A nanobody against the helical face of a peptidase M60 domain

A tyrosine projects from a helix of the target, a peptidase M60 domain-containing protein, amid a mostly hydrophobic patch edged with acidic residues. The binder is a nanobody (VHH) modelled against this patch. All structures and outcomes here come from computational prediction, and none has been checked by experiment.

Target sequence: MNGLILHEVGHAYQAEFGVLHRNITVPADYYLWKLFIEGVAMVFEQETVGKTDYYHQDKNGWKTWCEENLHFIATSFEADRHIMTKESQRYFGDLVHFDGYPDTGYYLGTRFVRFLMNTSGFDEIIHFDVETVNTYFQKYLSE

Starting nanobody: EVQLVESGGGLVQAGGSLRLSCVASGITFGNGLMAWYRQPPGNERDWVATIFLDETFYADSVKGRFTVSRDNAKNTLYLQMNSLEPEDTATYYCWDFNRRIWGQGTLVTVSS

This is the structural model for those sequences.
């Protein structure tokens, strides 16, 4: 409960002090943007709770599985974002599943935004455009 | 220099009320994100309540009993605490998220 509430506060923070809404019509960029903004909200949750490994989604071994399979999730997401639709996407929401696990895009987004924080402050990151996000996501994938 | 100073803590019996204040100097709150945290004795700091854009958010443990508000003309954040329980015993901290600064804390002790 607390984590879910804080997640939505994180989106509101990005909307007020950064950029949350962009009119993105290219589906691959739309899903990358969604990964990014959900990752920002997750990092906001973690910073507010004070635990960098906190995920309110964690049940039934979810966190451990996502951690062990992060590379598989990340490379699948990069490929899928170019062809997936609202109906076929498997990364965001508890009614869709990647390999039997919901919300894997929230885990991946979190890890990606933590990667961004290695070189940029949180208040800088929330100003990024999708081109900058993609540049860093390609670097993240090559790690 | 930027400072947050909490006040209003003290000893209160269970079922009682207290109002905490956090006064800022060197900054103005504006529409920024301000929060209350608490640290029970021997435990980690826990989130209590947040105010942002005049919307308020509460941890499950305090919802319905605590109210966060702010008065920007006085540069002051408030926490109204009602129906206090011994589990509310903690040092309460004011937090400015935008500037990542903490207050010094004010102790609340709730006796049974």
């Amino acid at each position: 409960m607390n984590g879910l509430i804080l997640h939505e506060v994180g989106h509101a923070y990005q909307a007020e002090f950064g950029v949350l809404h962009r009119n993105i019509t290219v589906p691959a960029d739309y899903y990358l943007w969604k990964l990014f903004i959900e990752g920002v909200a997750m990092v906001f949750e973690q910073e507010t709770v004070g635990k960098t490994d906190y995920y309110h989604q964690d049940k039934n071994g979810w966190k451990t599985w996502c951690e062990e399979n992060l590379h598989f999730i990340a490379t699948s997401f990069e490929a899928d974002r170019h062809i997936m639709t609202k109906e076929s996407q498997r990364y965001f929401g508890d009614l869709v599943h990647f390999d039997g696990y919901p919300d894997t895009g929230y885990y991946l987004g979190t890890r990606f935004v933590r990667f961004l924080m290695n070189t940029s402050g949180f208040d800088e990151i929330i100003h990024f455009d999708v081109e900058t996000v993609n540049t860093y996501f390609q670097k993240y994938l090559s790690e | 220099e930027v400072q947050l100073v909490e006040s209003g803590g003290g000893l209160v019996q269970a079922g009682g009320s207290l109002r905490l204040s956090c006064v800022a100097s060197g900054i103005t709150f504006g529409n920024g994100l301000m929060a209350w945290y608490r640290q029970p004795p021997g435990n980690e700091r826990d989130w209590v309540a947040t105010i942002f854009l005049d919307e308020t958010f509460y941890a499950d443990s305090v919802k319905g009993r605590f109210t966060v508000s702010r008065d920007n003309a006085k540069n002051t954040l408030y926490l109204q605490m009602n129906s206090l329980e011994p589990e509310d015993t903690a040092t309460y901290y004011c937090w400015d998220f935008n500037r990542r600064i903490w207050g010094q804390g004010t102790l609340v002790t709730v006796s049974s």

Numbering runs sequentially along each chain, not by an antibody scheme. The tyrosine is target Y13, and at the start binder residues L33, F52, F97 and N98 all meet it. Each variant mutates the template, meaning the best nanobody so far, and is compared with it.

Variant 1. F52Y and N98Y install two tyrosines. F52, in CDR2, lies against target A12, Y13, E16 and F17, while N98, in CDR3, packs against and hydrogen-bonds to target Y13. The variant is expected to be a weaker binder. It has no reliable docked position, perhaps because the added bulk crowds Y13, though neither mutation can be singled out.

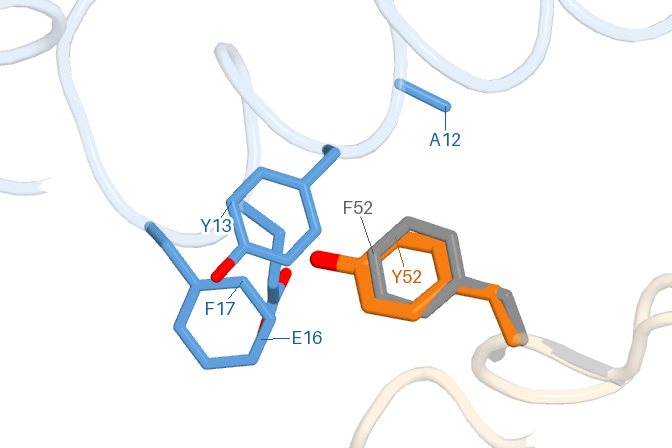
F52Y overlaid on the template's pose near target A12, Y13, E16 and F17, with the old side chain gray, the new one orange and target residues blue. Only one of the repeated predictions is pictured each time, with dashes for its possible hydrogen bonds; the text counts only contacts that most of the models share.

Variant 2. G32D alters a CDR1 glycine that grazes target F17, and F97P replaces a CDR3 ring nestled against target Y13, F44 and F122. A weaker binder is expected, and its placement is uncertain. Proline cannot supply the same aromatic surface, and both mutations could strain their loops.

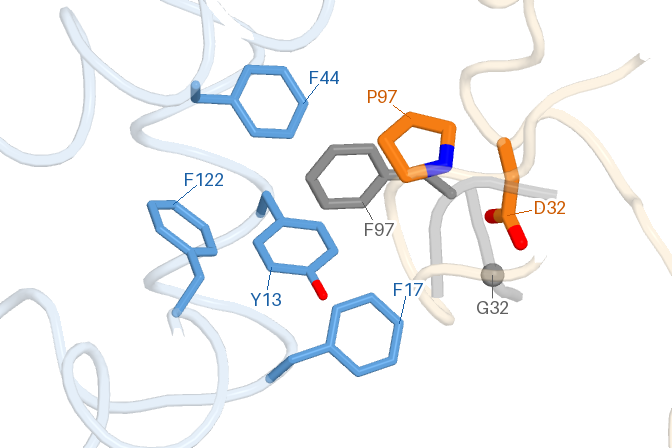
G32D and F97P with target Y13, F17, F44 and F122.

Variant 3. T50V and F57V both fall in CDR2, where T50 brushes target V9 and F57 rests on target I5 and V9. This pair is expected to make a much stronger binder and becomes the template. V57 packs against target I5 and L6, while V50 lightly touches target L6 and T48. Binder F52 gains target V9, and binder D60 now hydrogen-bonds to target N2 through its side chain instead of its backbone. Binder Y37 and L53 lose their packing on target T48 and E16, respectively. A smaller residue at 57 may let the helix settle more snugly, but this variant cannot separate the two mutations.

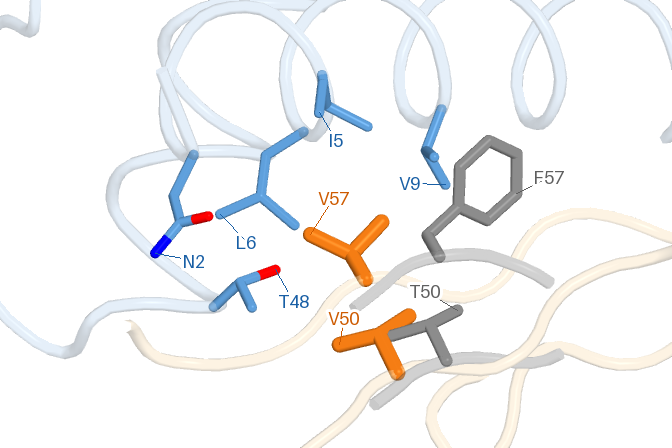
T50V and F57V with target N2, I5, L6, V9 and T48.

Variant 4. L53K and Y58N change two more CDR2 residues. L53 has no consistent partner, and the backbone of Y58 hydrogen-bonds to target N2. Together they are expected to give a weaker binder. K53 packs against target E16 and forms a salt bridge with it, and N58 keeps the backbone bond, so the contacts do not explain the decline.

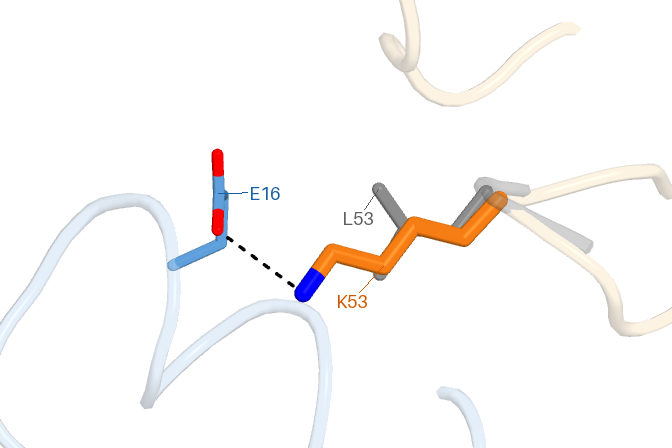
L53K with target E16.

Variant 5. L33F enlarges a CDR1 leucine lying against target Y13 and F44, and F52I removes the ring spanning target V9, A12, Y13, E16 and F17. The expectation is a much weaker binder. No convincing arrangement emerges. Both new residues are hydrophobic, which suggests that shape matters here as well as greasiness.

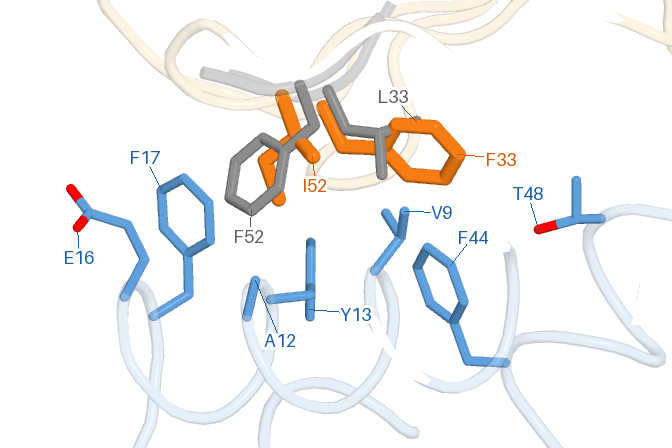
L33F and F52I with target V9, A12, Y13, E16, F17, F44 and T48.

Variant 6. Y58N now comes alone, at the residue whose backbone bonds to target N2. It is expected to yield a weaker binder. N58 only skims N2 here, but the bond survived in variant 4, so its loss is at most a partial explanation.

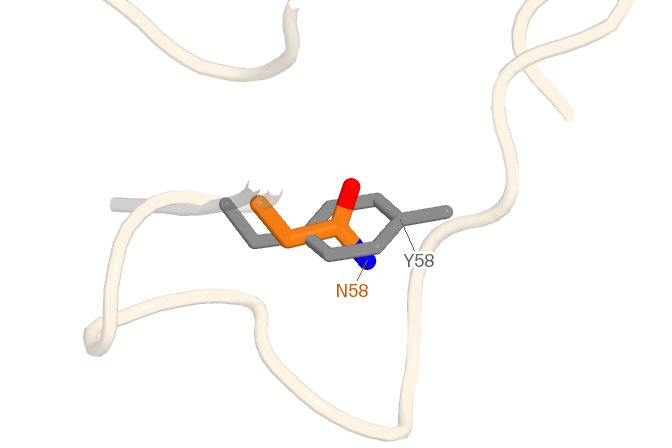
Y58N, with no target residue near enough to draw.

Variant 7. L53K alone replaces the leucine that lacks a steady partner. The variant is expected to bind about as well as the template, which stays. K53 again packs and pairs with target E16, but an exposed salt bridge may barely repay the cost of shedding water. This points to Y58N as the liability in variant 4.

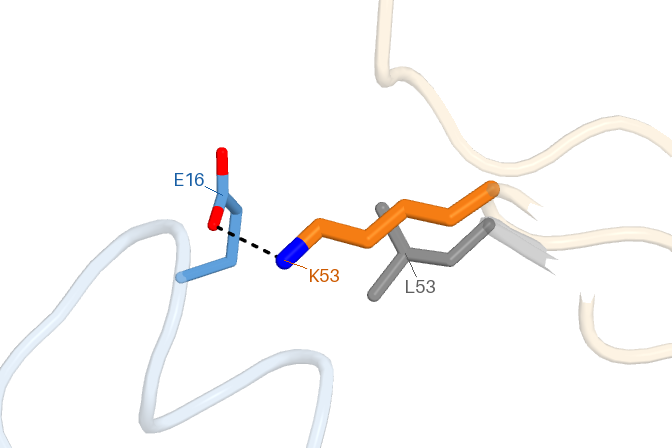
L53K beside target E16.

Variant 8. N31Q lengthens a CDR1 residue that grazes target F17, and L33D puts a charge where leucine meets target Y13 and F44. A far weaker binder is expected. The nanobody docks differently, with Q31 finding no regular partner and D33 just reaching target T48. A carboxylate probably suits the aromatic patch poorly, although it is not tested alone.

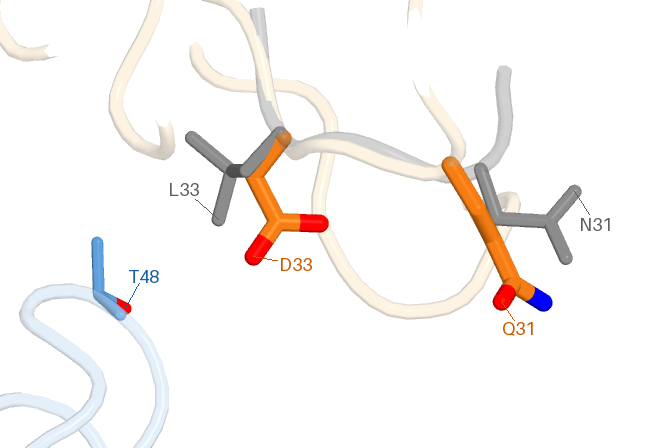
N31Q and L33D with target T48, the template overlaid on the variant's pose.

Variant 9. F52S strips away the ring covering target V9 through F17, while R100F replaces a CDR3 arginine. That arginine, initially paired with target E47, forms a salt bridge with target D123 in this template. The result is expected to be a much weaker binder, with no dependable pose. Losing either the broad packing or the charge pair could be responsible.

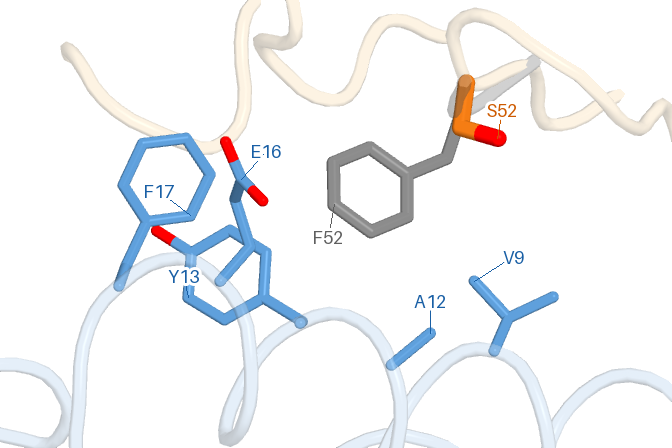
F52S overlaid on the template's pose with target V9, A12, Y13, E16 and F17.

Variant 10. N31E adds a charge beside target F17, and V57M lengthens the valine resting on target I5 and L6. This too is expected to be a far weaker binder. Its position is unresolved. Methionine may bring back the crowding inferred for F57, or glutamate may be unwelcome near this acid-edged patch.

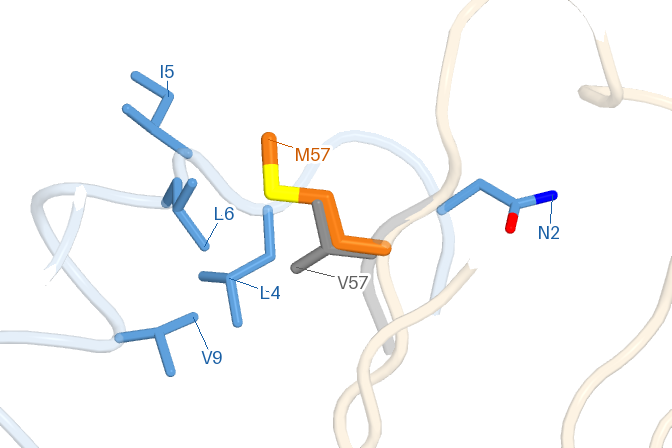
V57M with target N2, L4, I5, L6 and V9.

Variant 11. F52I returns, joined by N98M. F52 covers the helix around target Y13, and N98 hydrogen-bonds to Y13 while packing against it and target F17. A much weaker binder is expected, again without a trustworthy pose. Isoleucine lacks the flat ring and methionine lacks the amide, so either could undermine the hold on Y13.

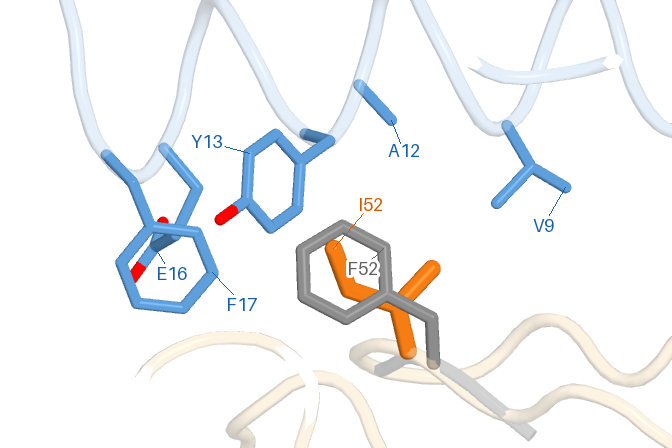
F52I with target V9, A12, Y13, E16 and F17.

Variant 12. R100S alone removes the arginine paired with target D123. That is expected to make the nanobody a far weaker binder. No clear docking remains. Serine is short and uncharged, so the salt bridge probably helps anchor CDR3, and its loss could suffice to explain variant 9.

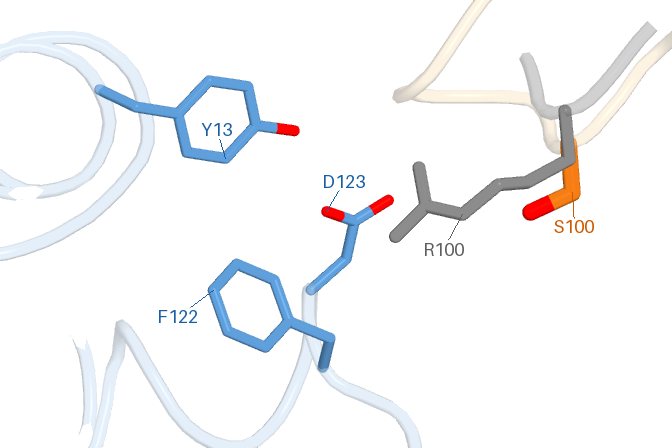
R100S with target Y13, F122 and D123.

Variant 13. E55M replaces a CDR2 glutamate that brushes target V9, and Y58N again changes the residue whose backbone bonds to target N2. The combination is expected to be a stronger binder, and both mutations enter the template. M55 packs against V9, and N58 retains the bond. Since Y58N alone was unfavorable, the likely benefit is a nonpolar side chain replacing a charge beside valine, though E55M is never tested separately.

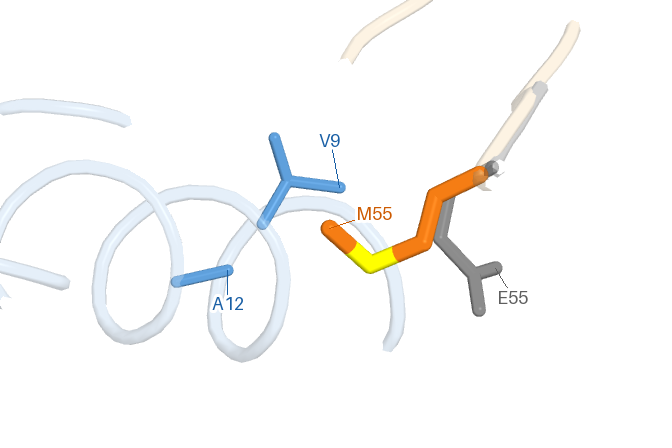
E55M with target V9 and A12.

Variant 14. A59M extends a CDR2 alanine that only just reaches target N2. The variant is expected to be a weaker binder. M59 makes the same faint contact, so the extra length apparently buys nothing, and the cause of the decline is unclear.

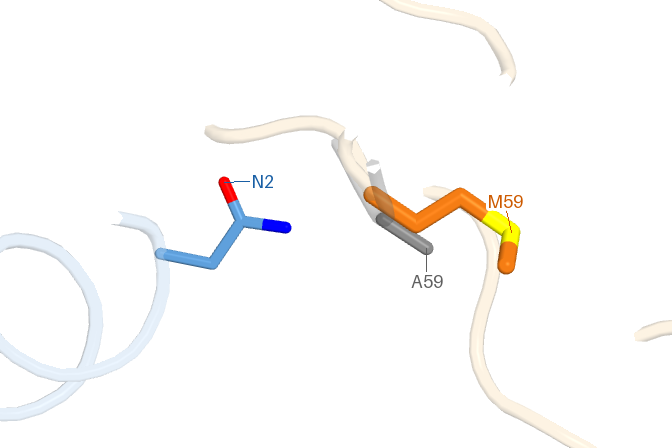
A59M with target N2.

Variant 15. L53Q changes a leucine now grazing target E16, and N98S shortens the asparagine that meets target Y13 and F17. Here the expectation is a weaker binder. Q53 lightly touches target A12 and E16, while S98 keeps the hydrogen bond to Y13 but packs against neither ring. As position 53 tolerated lysine, the lost packing is the likelier cause.

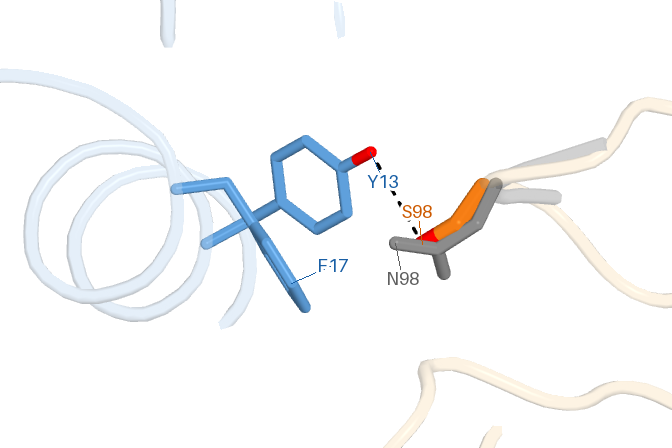
N98S with target Y13 and F17.

Variant 16. L33V trims the leucine against target Y13 and F44, and N98W puts a large ring in place of the asparagine against target Y13 and F17. They are expected to produce a much weaker binder, whose placement is unreliable. A gap on one side of Y13, crowding on another, or both could account for this.

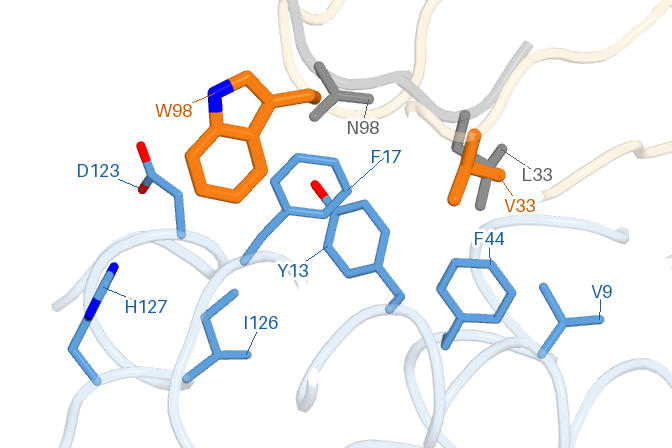
L33V and N98W with target V9, Y13, F17, F44, D123, I126 and H127.

Variant 17. F97Y adds a hydroxyl to the ring seated among target Y13, F44 and F122. The nanobody is expected to become a far weaker binder. Y97 keeps F44 and hydrogen-bonds to target T48, but loses Y13 and F122, and binder N98 stops packing against Y13. Accommodating the hydroxyl seems to displace the ring, at a cost the new bond cannot cover.

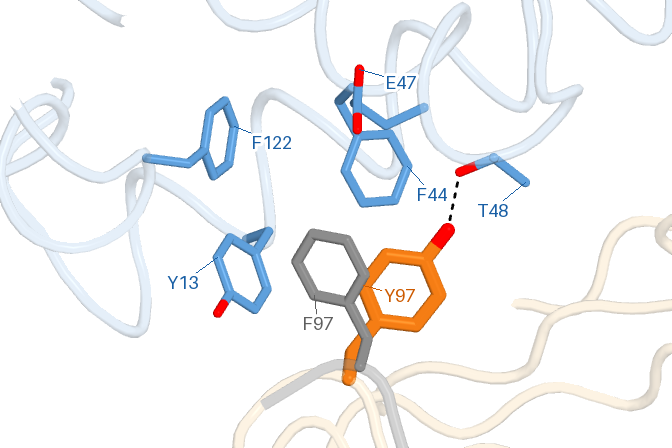
F97Y with target Y13, F44, E47, T48 and F122.

Variant 18. V50T restores the original threonine where valine lightly touches target L6, V9 and T48. It is expected to be a stronger binder and becomes the template. T50 still brushes V9 and T48, so the contacts offer little explanation. The reversal suggests that F57V drove the gain in variant 3, although the background has since changed.

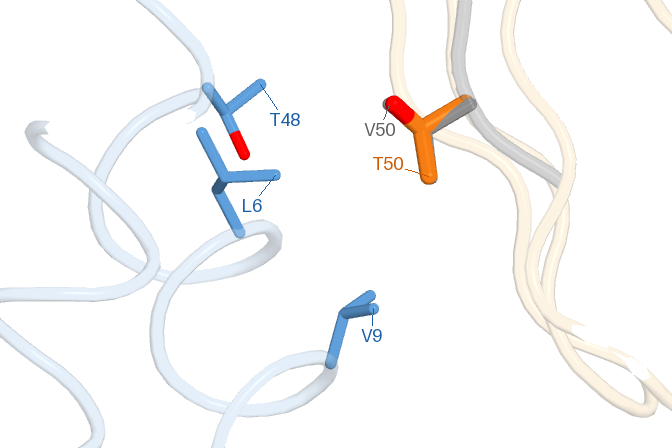
V50T with target L6, V9 and T48.

Variant 18 is the best design overall, carrying E55M, F57V and Y58N. Its interface is modelled with confidence, and it is expected to be a much stronger binder than the starting nanobody.

Final nanobody: EVQLVESGGGLVQAGGSLRLSCVASGITFGNGLMAWYRQPPGNERDWVATIFLDMTVNADSVKGRFTVSRDNAKNTLYLQMNSLEPEDTATYYCWDFNRRIWGQGTLVTVSS

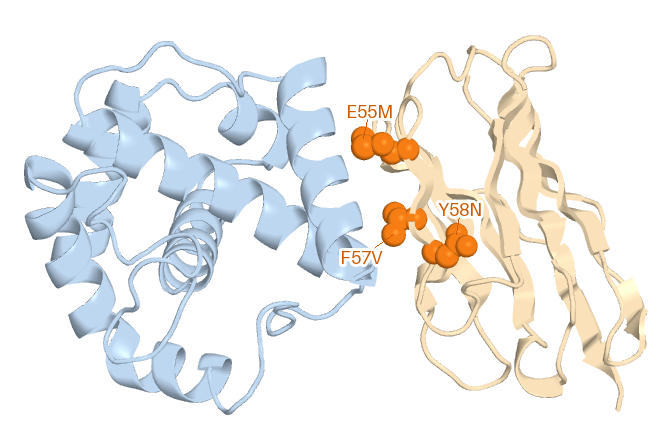
The final complex, with the target pale blue, the binder pale orange and side chains that differ from the start as orange spheres.

The predictions favor a close fit around target Y13: on the binder, leucine at 33, phenylalanine at 52 and 97, and an asparagine at 98 that both packs and hydrogen-bonds. Every variant altering these fares worse, though only F97Y is tested alone. Binder R100 is best kept to pair with target D123.

Along the target's first helix, the predictions favor compact binder V57 against I5 and L6, nonpolar M55 against V9, and threonine over valine at 50. Binder N58 and D60 hydrogen-bond to target N2, though asparagine at 58 shows no benefit of its own, and framework residues Y37 and W47 meet target T48. The changes to avoid are a hydroxyl on the ring at 97, loss of the arginine, extra bulk at 59, and probably any change of size or charge around target Y13. A new polar contact is not enough to earn a mutation its place: the salt bridge from 53 brings no predicted gain, and the hydrogen bond from 97 comes with a large predicted loss.